Mutational analysis of a minibinder designed against FhaA

The target was FhaA, a conserved FHA domain protein from Mycobacteriales.

Target sequence: MCPLALRARPSNDRLTPTKAVTGGYGSAGTSVTLQLDDGSGRTYQLREGSNIIGRGQDAQFRLPDTGVSRRHLEIRWDGQVALLADLNSTNGTTVNNAPVQEWQLADGDVIRLGHSEIIVRMH

Starting binder sequence: QVRIDRIFFSLDGTQLFIINDGTIYRMPAPAELRPKNASRAELQRAMRKNKKRYARLAVRAVEEAARQ

Here is the predicted structure of the unmutated complex.
Amino acid sequence: MCPLALRARPSNDRLTPTKAVTGGYGSAGTSVTLQLDDGSGRTYQLREGSNIIGRGQDAQFRLPDTGVSRRHLEIRWDGQVALLADLNSTNGTTVNNAPVQEWQLADGDVIRLGHSEIIVRMH
Amino acid sequence: QVRIDRIFFSLDGTQLFIINDGTIYRMPAPAELRPKNASRAELQRAMRKNKKRYARLAVRAVEEAARQ
């Protein structure tokens, strides 16, 4: 039995998958776009699952900023919620000027890492 | 085997998002562990200070669900 996909469980179930929620905890849109705010016009659309942001070649959204760690942060996207985690970066991550380790993203959030600034757009 | 990858407060602090085996789940944040009327910064501090407690709660929730 799959322990976390128990949709037939009674109403007293405290653990539910986010994808089963229609119009609730997810942003209203069907996509999340990261916009690099450096004049370049670079954007990256999150894929479902893991999205690594960093300076390294294994990052899905690569930033050439030397103040950004090779794997600086991860954003997980499941079609409903976008969840940011700092990956023990050297210089840390802020969202809207607050230091974060784990953070649910909202439309219009401003992520800062190194000398880079990313604006979150949820459509 | 239960593996909790990460735990997040929802934006308003009323829910916990839990990543287990690649899937995002949610559960209510227990009232005794949730800072009341917390700013986003206070939620971040609470998560850092209590991460192991929240992880144990998440493991218990997953294990309880699996026993159904």

All structures and binding outcomes described here were computed rather than measured.

The first variant, Leu11His/Phe17Tyr, ranked better than the starting design and became the baseline. In a binder loop, His11 retained the leucine's backbone hydrogen bond to target Gln104 and its contacts with Gln104 and Ala106, while adding hydrogen bonds to the backbone of Gln104 and Leu105. Tyr17, in the binder's second strand, lay against target Thr18, Val81, Leu83 and Gln104, as phenylalanine had. The new polar contacts offered a plausible explanation, although neither mutation was tested alone.

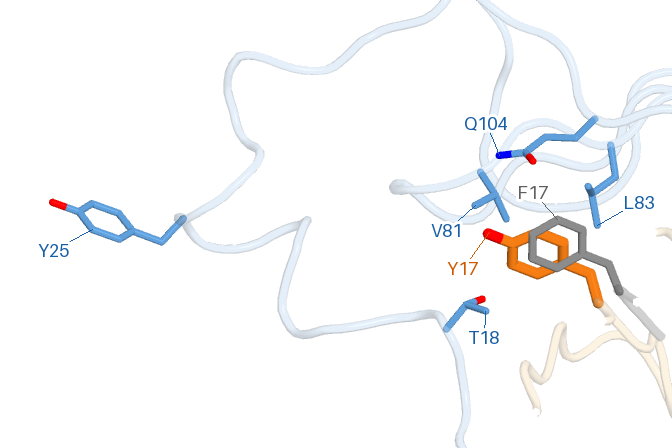
Phe17Tyr beside target Thr18, Tyr25, Val81, Leu83 and Gln104, with the old side chain in gray, the new one in orange and target residues in blue. The close-ups each come from a single predicted structure, whose polar contacts are dashed; only those that persist from model to model count as bonds in the text.

Tyr17Leu was predicted to be tolerated, ranking about level with the baseline, and was not adopted. Leucine still reached target Leu83 and Gln104 but no longer touched Thr18 or Val81, and a few contacts appeared elsewhere. A smaller hydrophobic side chain therefore seemed sufficient here.

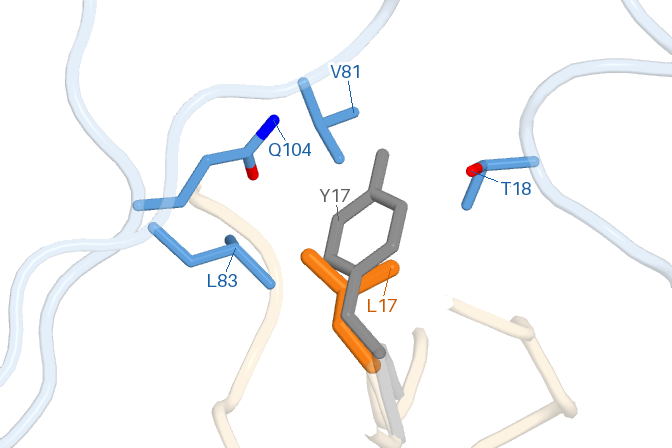
Tyr17Leu with target Thr18, Val81, Leu83 and Gln104.

Predicted binding was weaker with Ile19Ala, also in the second strand. Isoleucine had rested against target Arg76 and Leu83, whereas alanine reached only Arg76. Binder Gly22 also lost its backbone hydrogen bond to Arg76, although binder Asp5 gained a salt bridge with that residue. A methyl group probably covered too little of this surface.

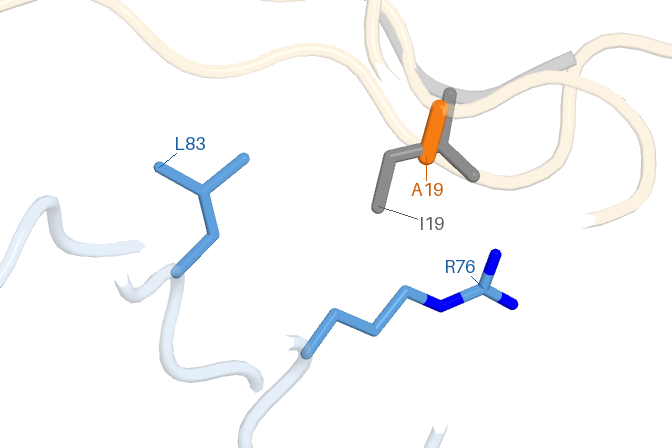
Ile19Ala with target Arg76 and Leu83.

Arg6Tyr/Arg67Gln ranked worse. In the binder's first strand, Tyr6 preserved the arginine's contact with target Ala85 and added a hydrogen bond to Glu74, while helix position 67 had no persistent target contact in either form. The loss of positive charge near target Glu74 and Glu102 may have mattered, since Arg6 had formed salt bridges with both in the starting design. Those bridges were absent from the baseline model, however, and the two mutations were not separated.

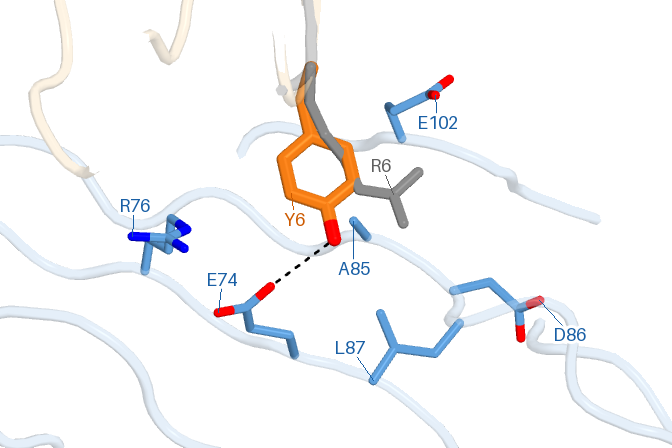
Arg6Tyr with target Glu74, Arg76, Ala85 and Glu102.

The helix mutation Gln44Lys was predicted to be severely damaging, and the binder could no longer be placed reliably on the target. Gln44 had lain against target Trp103 and hydrogen-bonded to the backbone of Gln101 and Glu102. A glutamine amide can both donate and accept hydrogen bonds, whereas the longer, charged lysine can only donate, so it probably could not reproduce this fit.

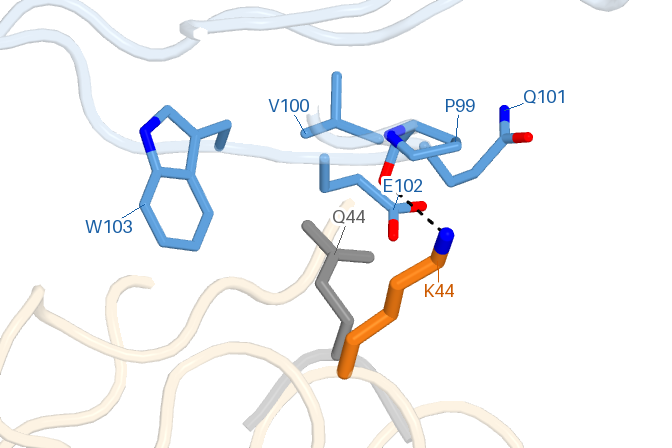
Gln44Lys with target Val100, Gln101, Glu102 and Trp103.

Arg26Tyr/Glu64Arg was predicted to destabilize the complex. In the binder's third strand, Arg26 had shared a main-chain hydrogen bond with target Thr16. Tyr26 instead hydrogen-bonded to Asp78 and contacted Gln80 and Val81. The binder shifted, and its Tyr17 and Ile24 lost interactions with target Thr18. In the helix, Glu64 had only grazed target Arg9, and Arg64 made no lasting contact. The new tyrosine contacts apparently did not compensate for the disruption along Thr16 and Thr18.

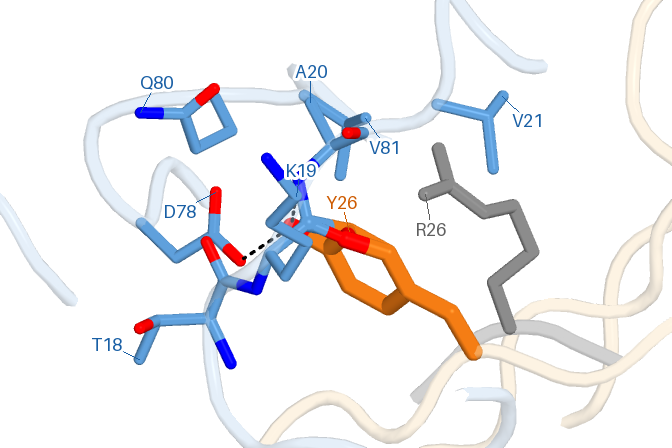
Arg26Tyr with target Thr18, Asp78, Gln80 and Val81.

Arg6Phe/Tyr17Val ranked far worse and gave no dependable binding arrangement. The variant removed the charge beside target Ala85 and shortened the side chain that had spanned target Thr18, Val81, Leu83 and Gln104. Although leucine had sufficed at position 17, valine may have been too short. The individual contributions could not be resolved.

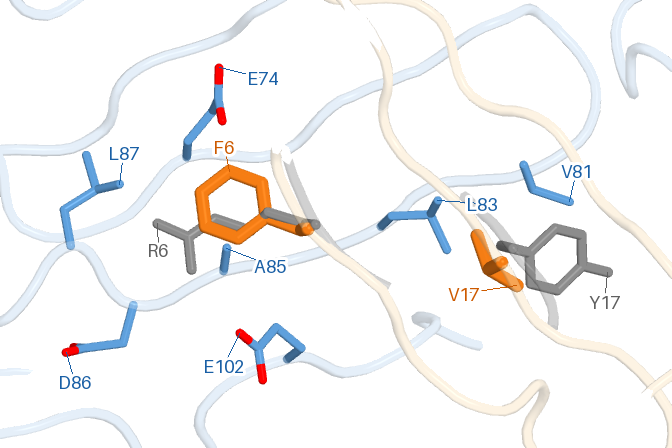
Arg6Phe/Tyr17Val laid onto the earlier design's pose, with target Glu74, Val81, Leu83, Ala85 and Glu102.

With Arg6Glu/Val62Glu, predicted binding was much weaker, and the binder's position was again uncertain. Glu6 reversed the charge of the residue adjoining target Ala85, close to the acidic Glu102. Glu62 put a carboxylate where a helix valine had made a hydrophobic contact with target Leu15. Charge repulsion, the cost of burying a charge, or both could have been responsible.

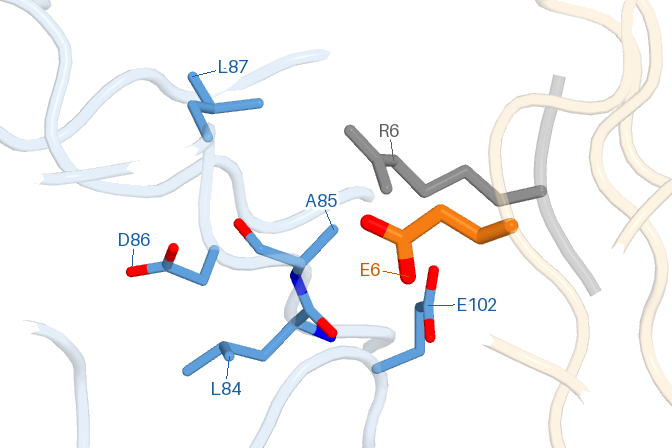
Arg6Glu laid onto the earlier design's pose, with target Ala85, Asp86 and Glu102.

Arg40Ala was predicted to stabilize the complex greatly and was carried forward as the new baseline. Both side chains at this helix position touched target Trp103, and the arginine's original salt bridge with target Asp109 had already been absent from the preceding baseline. Binder Gln44 regained a contact with target Val100, while binder Phe8 lost one with Trp103. These small differences did not account for so large a gain. One possibility was that alanine, which favors helices, let the helix settle against Trp103 without having to accommodate a long, charged side chain.

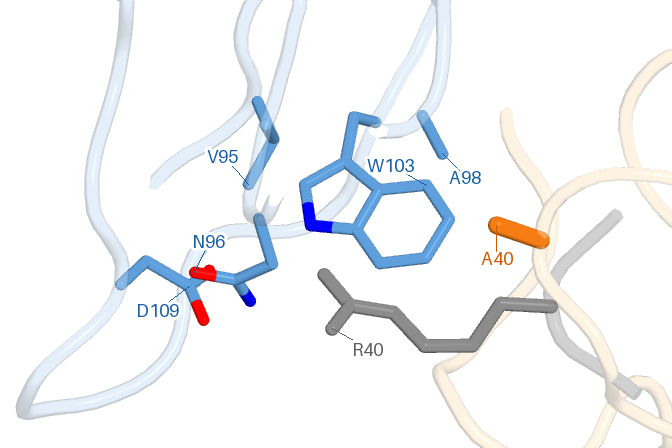
Arg40Ala with target Val95, Asn96, Ala98, Trp103 and Asp109.

His11Arg was predicted to be advantageous and joined Tyr17 and Ala40 in the baseline. Arginine maintained the histidine's hydrogen bonds with target Gln104 and its contacts with Gln104 and Ala106, and it added a salt bridge with Asp109. Its length and positive charge probably let it reach this acidic residue without giving up the existing loop interactions.

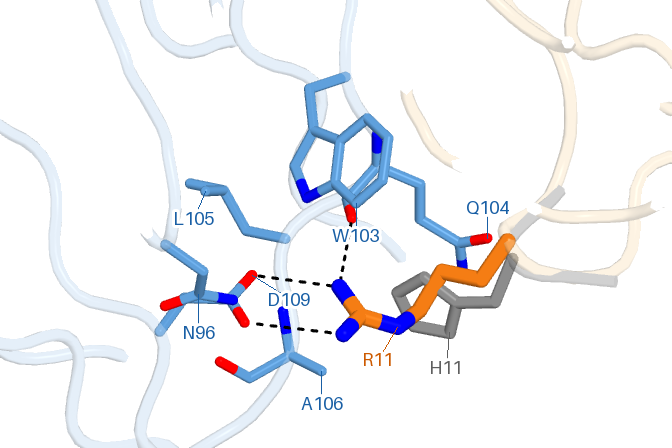
His11Arg with target Trp103, Gln104, Ala106 and Asp109.

Ile19Phe ranked worse. Phenylalanine lay against target Arg76, as isoleucine had, but found no additional partner, and the backbone hydrogen bond from binder Gly22 to Arg76 disappeared. The bulky ring may have fitted this site less well, though the contacts gave no firm explanation.

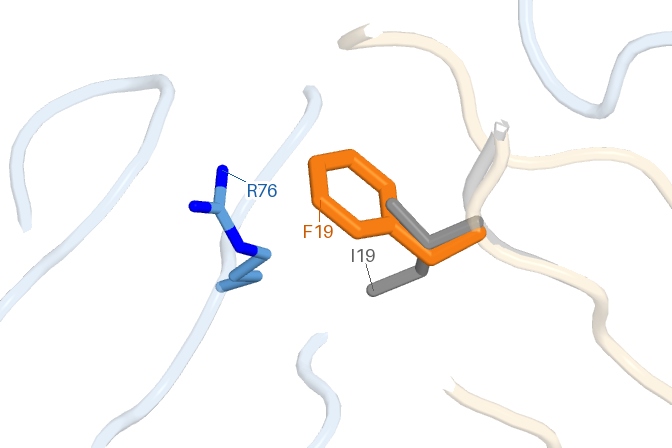
Ile19Phe with target Arg76.

Gly22Ala, in the third strand, left predicted binding essentially unchanged and was not retained. Alanine made only a marginal contact with target Arg76 in place of the glycine's backbone hydrogen bond, but the neighboring binder Asp21 formed a backbone hydrogen bond to Arg76 instead. This exchange may have explained the neutral result.

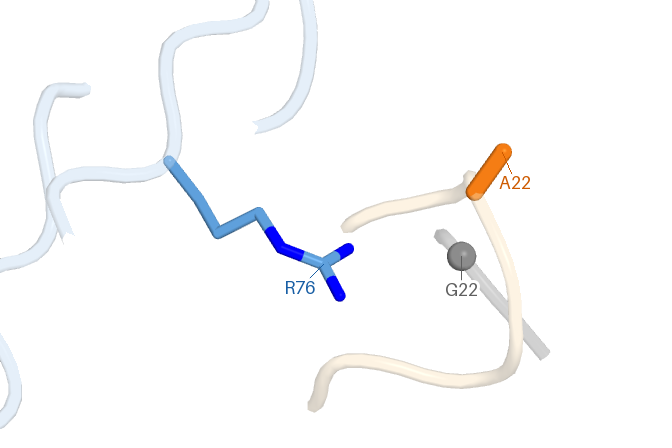
Gly22Ala with target Arg76.

Ile19His was predicted to be tolerated, with no gain to displace the baseline. Histidine kept the contact with target Arg76 and also hydrogen-bonded to it. Binder Ile24 gained a contact with Arg76, and binder Arg6 formed a salt bridge with target Glu102. The Gly22 hydrogen bond was lost, as with alanine and phenylalanine at position 19, so that loss alone did not determine the ranking. The new interactions plausibly offset it here.

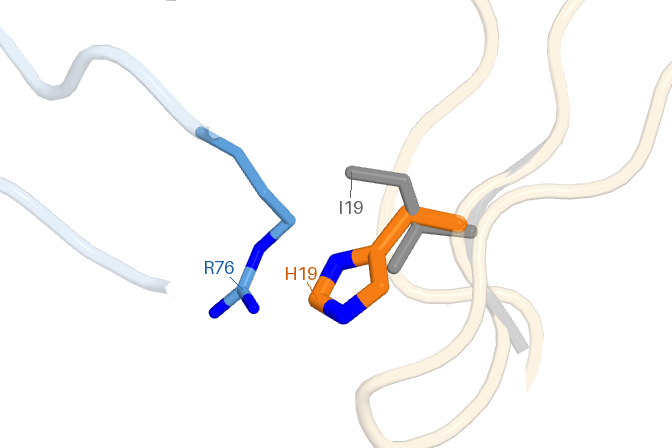
Ile19His with target Arg76.

Predicted binding was weaker for Ile19Met/Arg26Tyr. Methionine preserved the contact with target Arg76, while Tyr26 touched target Thr16 without the main-chain hydrogen bond that Arg26 had made. Both variants containing Tyr26 thus lost this bond and ranked worse, which suggested that it mattered, although each carried a second mutation.

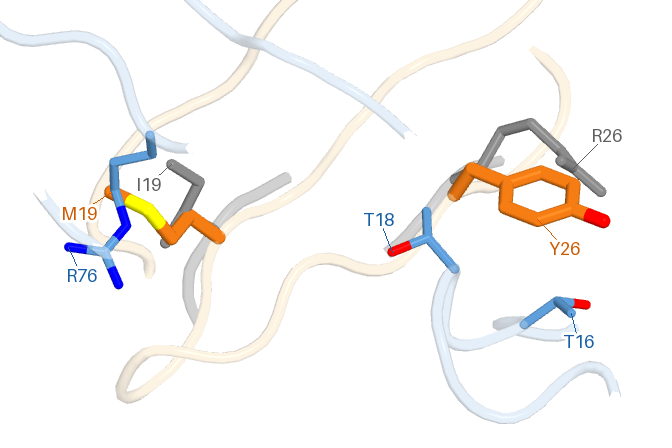
Ile19Met/Arg26Tyr with target Thr16, Thr18 and Arg76.

Ala40Met/Ala61Tyr, which enlarged two helix residues, was predicted to destabilize the complex. Met40 extended beyond target Trp103 to Val95 and Ala98, and Tyr61 extended beyond target Leu15 to Arg14 and Pro17. However, binder Ile24 lost its backbone hydrogen bonds with target Thr18, and binder Tyr17 lost contact with the same residue. Added bulk at one or both positions may have disturbed the strand pairing, outweighing the extra side-chain contacts.

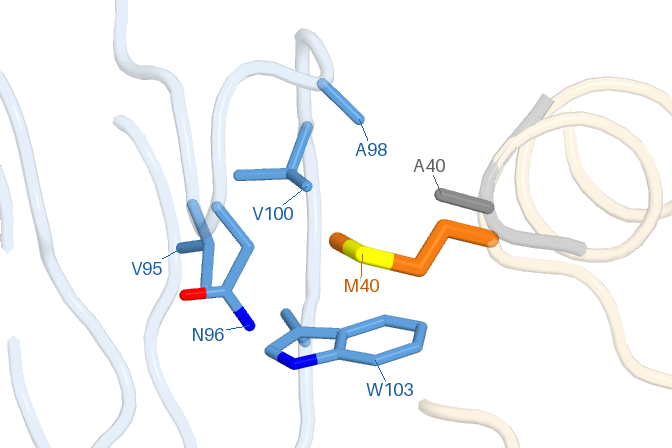
Ala40Met with target Val95, Ala98 and Trp103.

Phe8Tyr, in the first strand, ranked about the same as the baseline and was not kept. The ring stayed against target Leu83 and Glu102 and exchanged its contact with Ala85 for contacts with Leu84 and Trp103, while binder Gly22 lost its hydrogen bond to target Arg76. The added hydroxyl found no hydrogen-bonding partner on the target, consistent with either aromatic residue serving mainly to cover this surface.

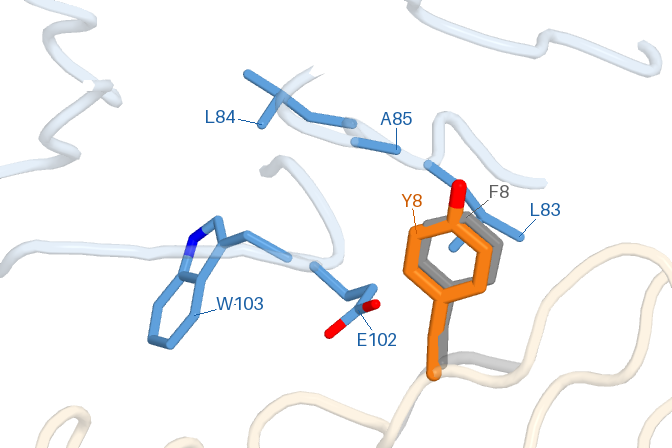
Phe8Tyr with target Leu83, Leu84, Ala85, Glu102 and Trp103.

The best design overall carried Leu11Arg/Phe17Tyr/Arg40Ala. It ranked far better than the starting design, and its interface was predicted with confidence.

Final binder sequence: QVRIDRIFFSRDGTQLYIINDGTIYRMPAPAELRPKNASAAELQRAMRKNKKRYARLAVRAVEEAARQ

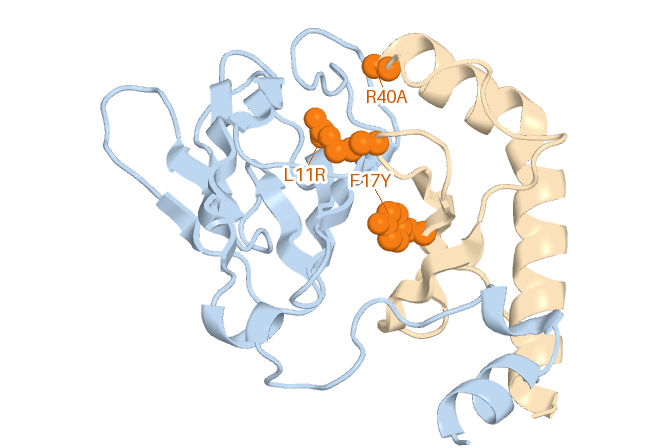
The final complex, with the target in pale blue, the binder in pale orange and the side chains that differ from the start as orange spheres.

Taken together, the predictions favored a binder whose third strand paired with the target backbone, through Ile24 to target Thr18 and Arg26 to target Thr16. In the final model, binder Tyr25, Met27, Ala61 and Val62 surrounded target Leu15, while Phe8, Tyr17 and Ile24 covered target Leu83. Phenylalanine and tyrosine both suited position 8, tyrosine and leucine both suited position 17, and isoleucine or histidine was preferred at position 19, beside target Arg76. Around target Trp103, the predictions favored a small alanine at binder position 40 and a glutamine at position 44 that could bond to the backbone of target Gln101 and Glu102. Positive charge was favored where it met acidic residues, most clearly with binder Arg11 reaching target Asp109. Binder Lys51 also paired with target Glu102, but was not varied.

The predictions argued against lysine at binder position 44, arginine at position 40, and alanine or phenylalanine at position 19. With less certainty, because the mutations came in pairs, they also disfavored replacing Arg6, placing valine at position 17 or tyrosine at position 26, putting an acid against target Leu15, and enlarging positions 40 and 61 together. Extra side-chain contacts were not favored when they came at the expense of the backbone pairing with target Thr16 and Thr18.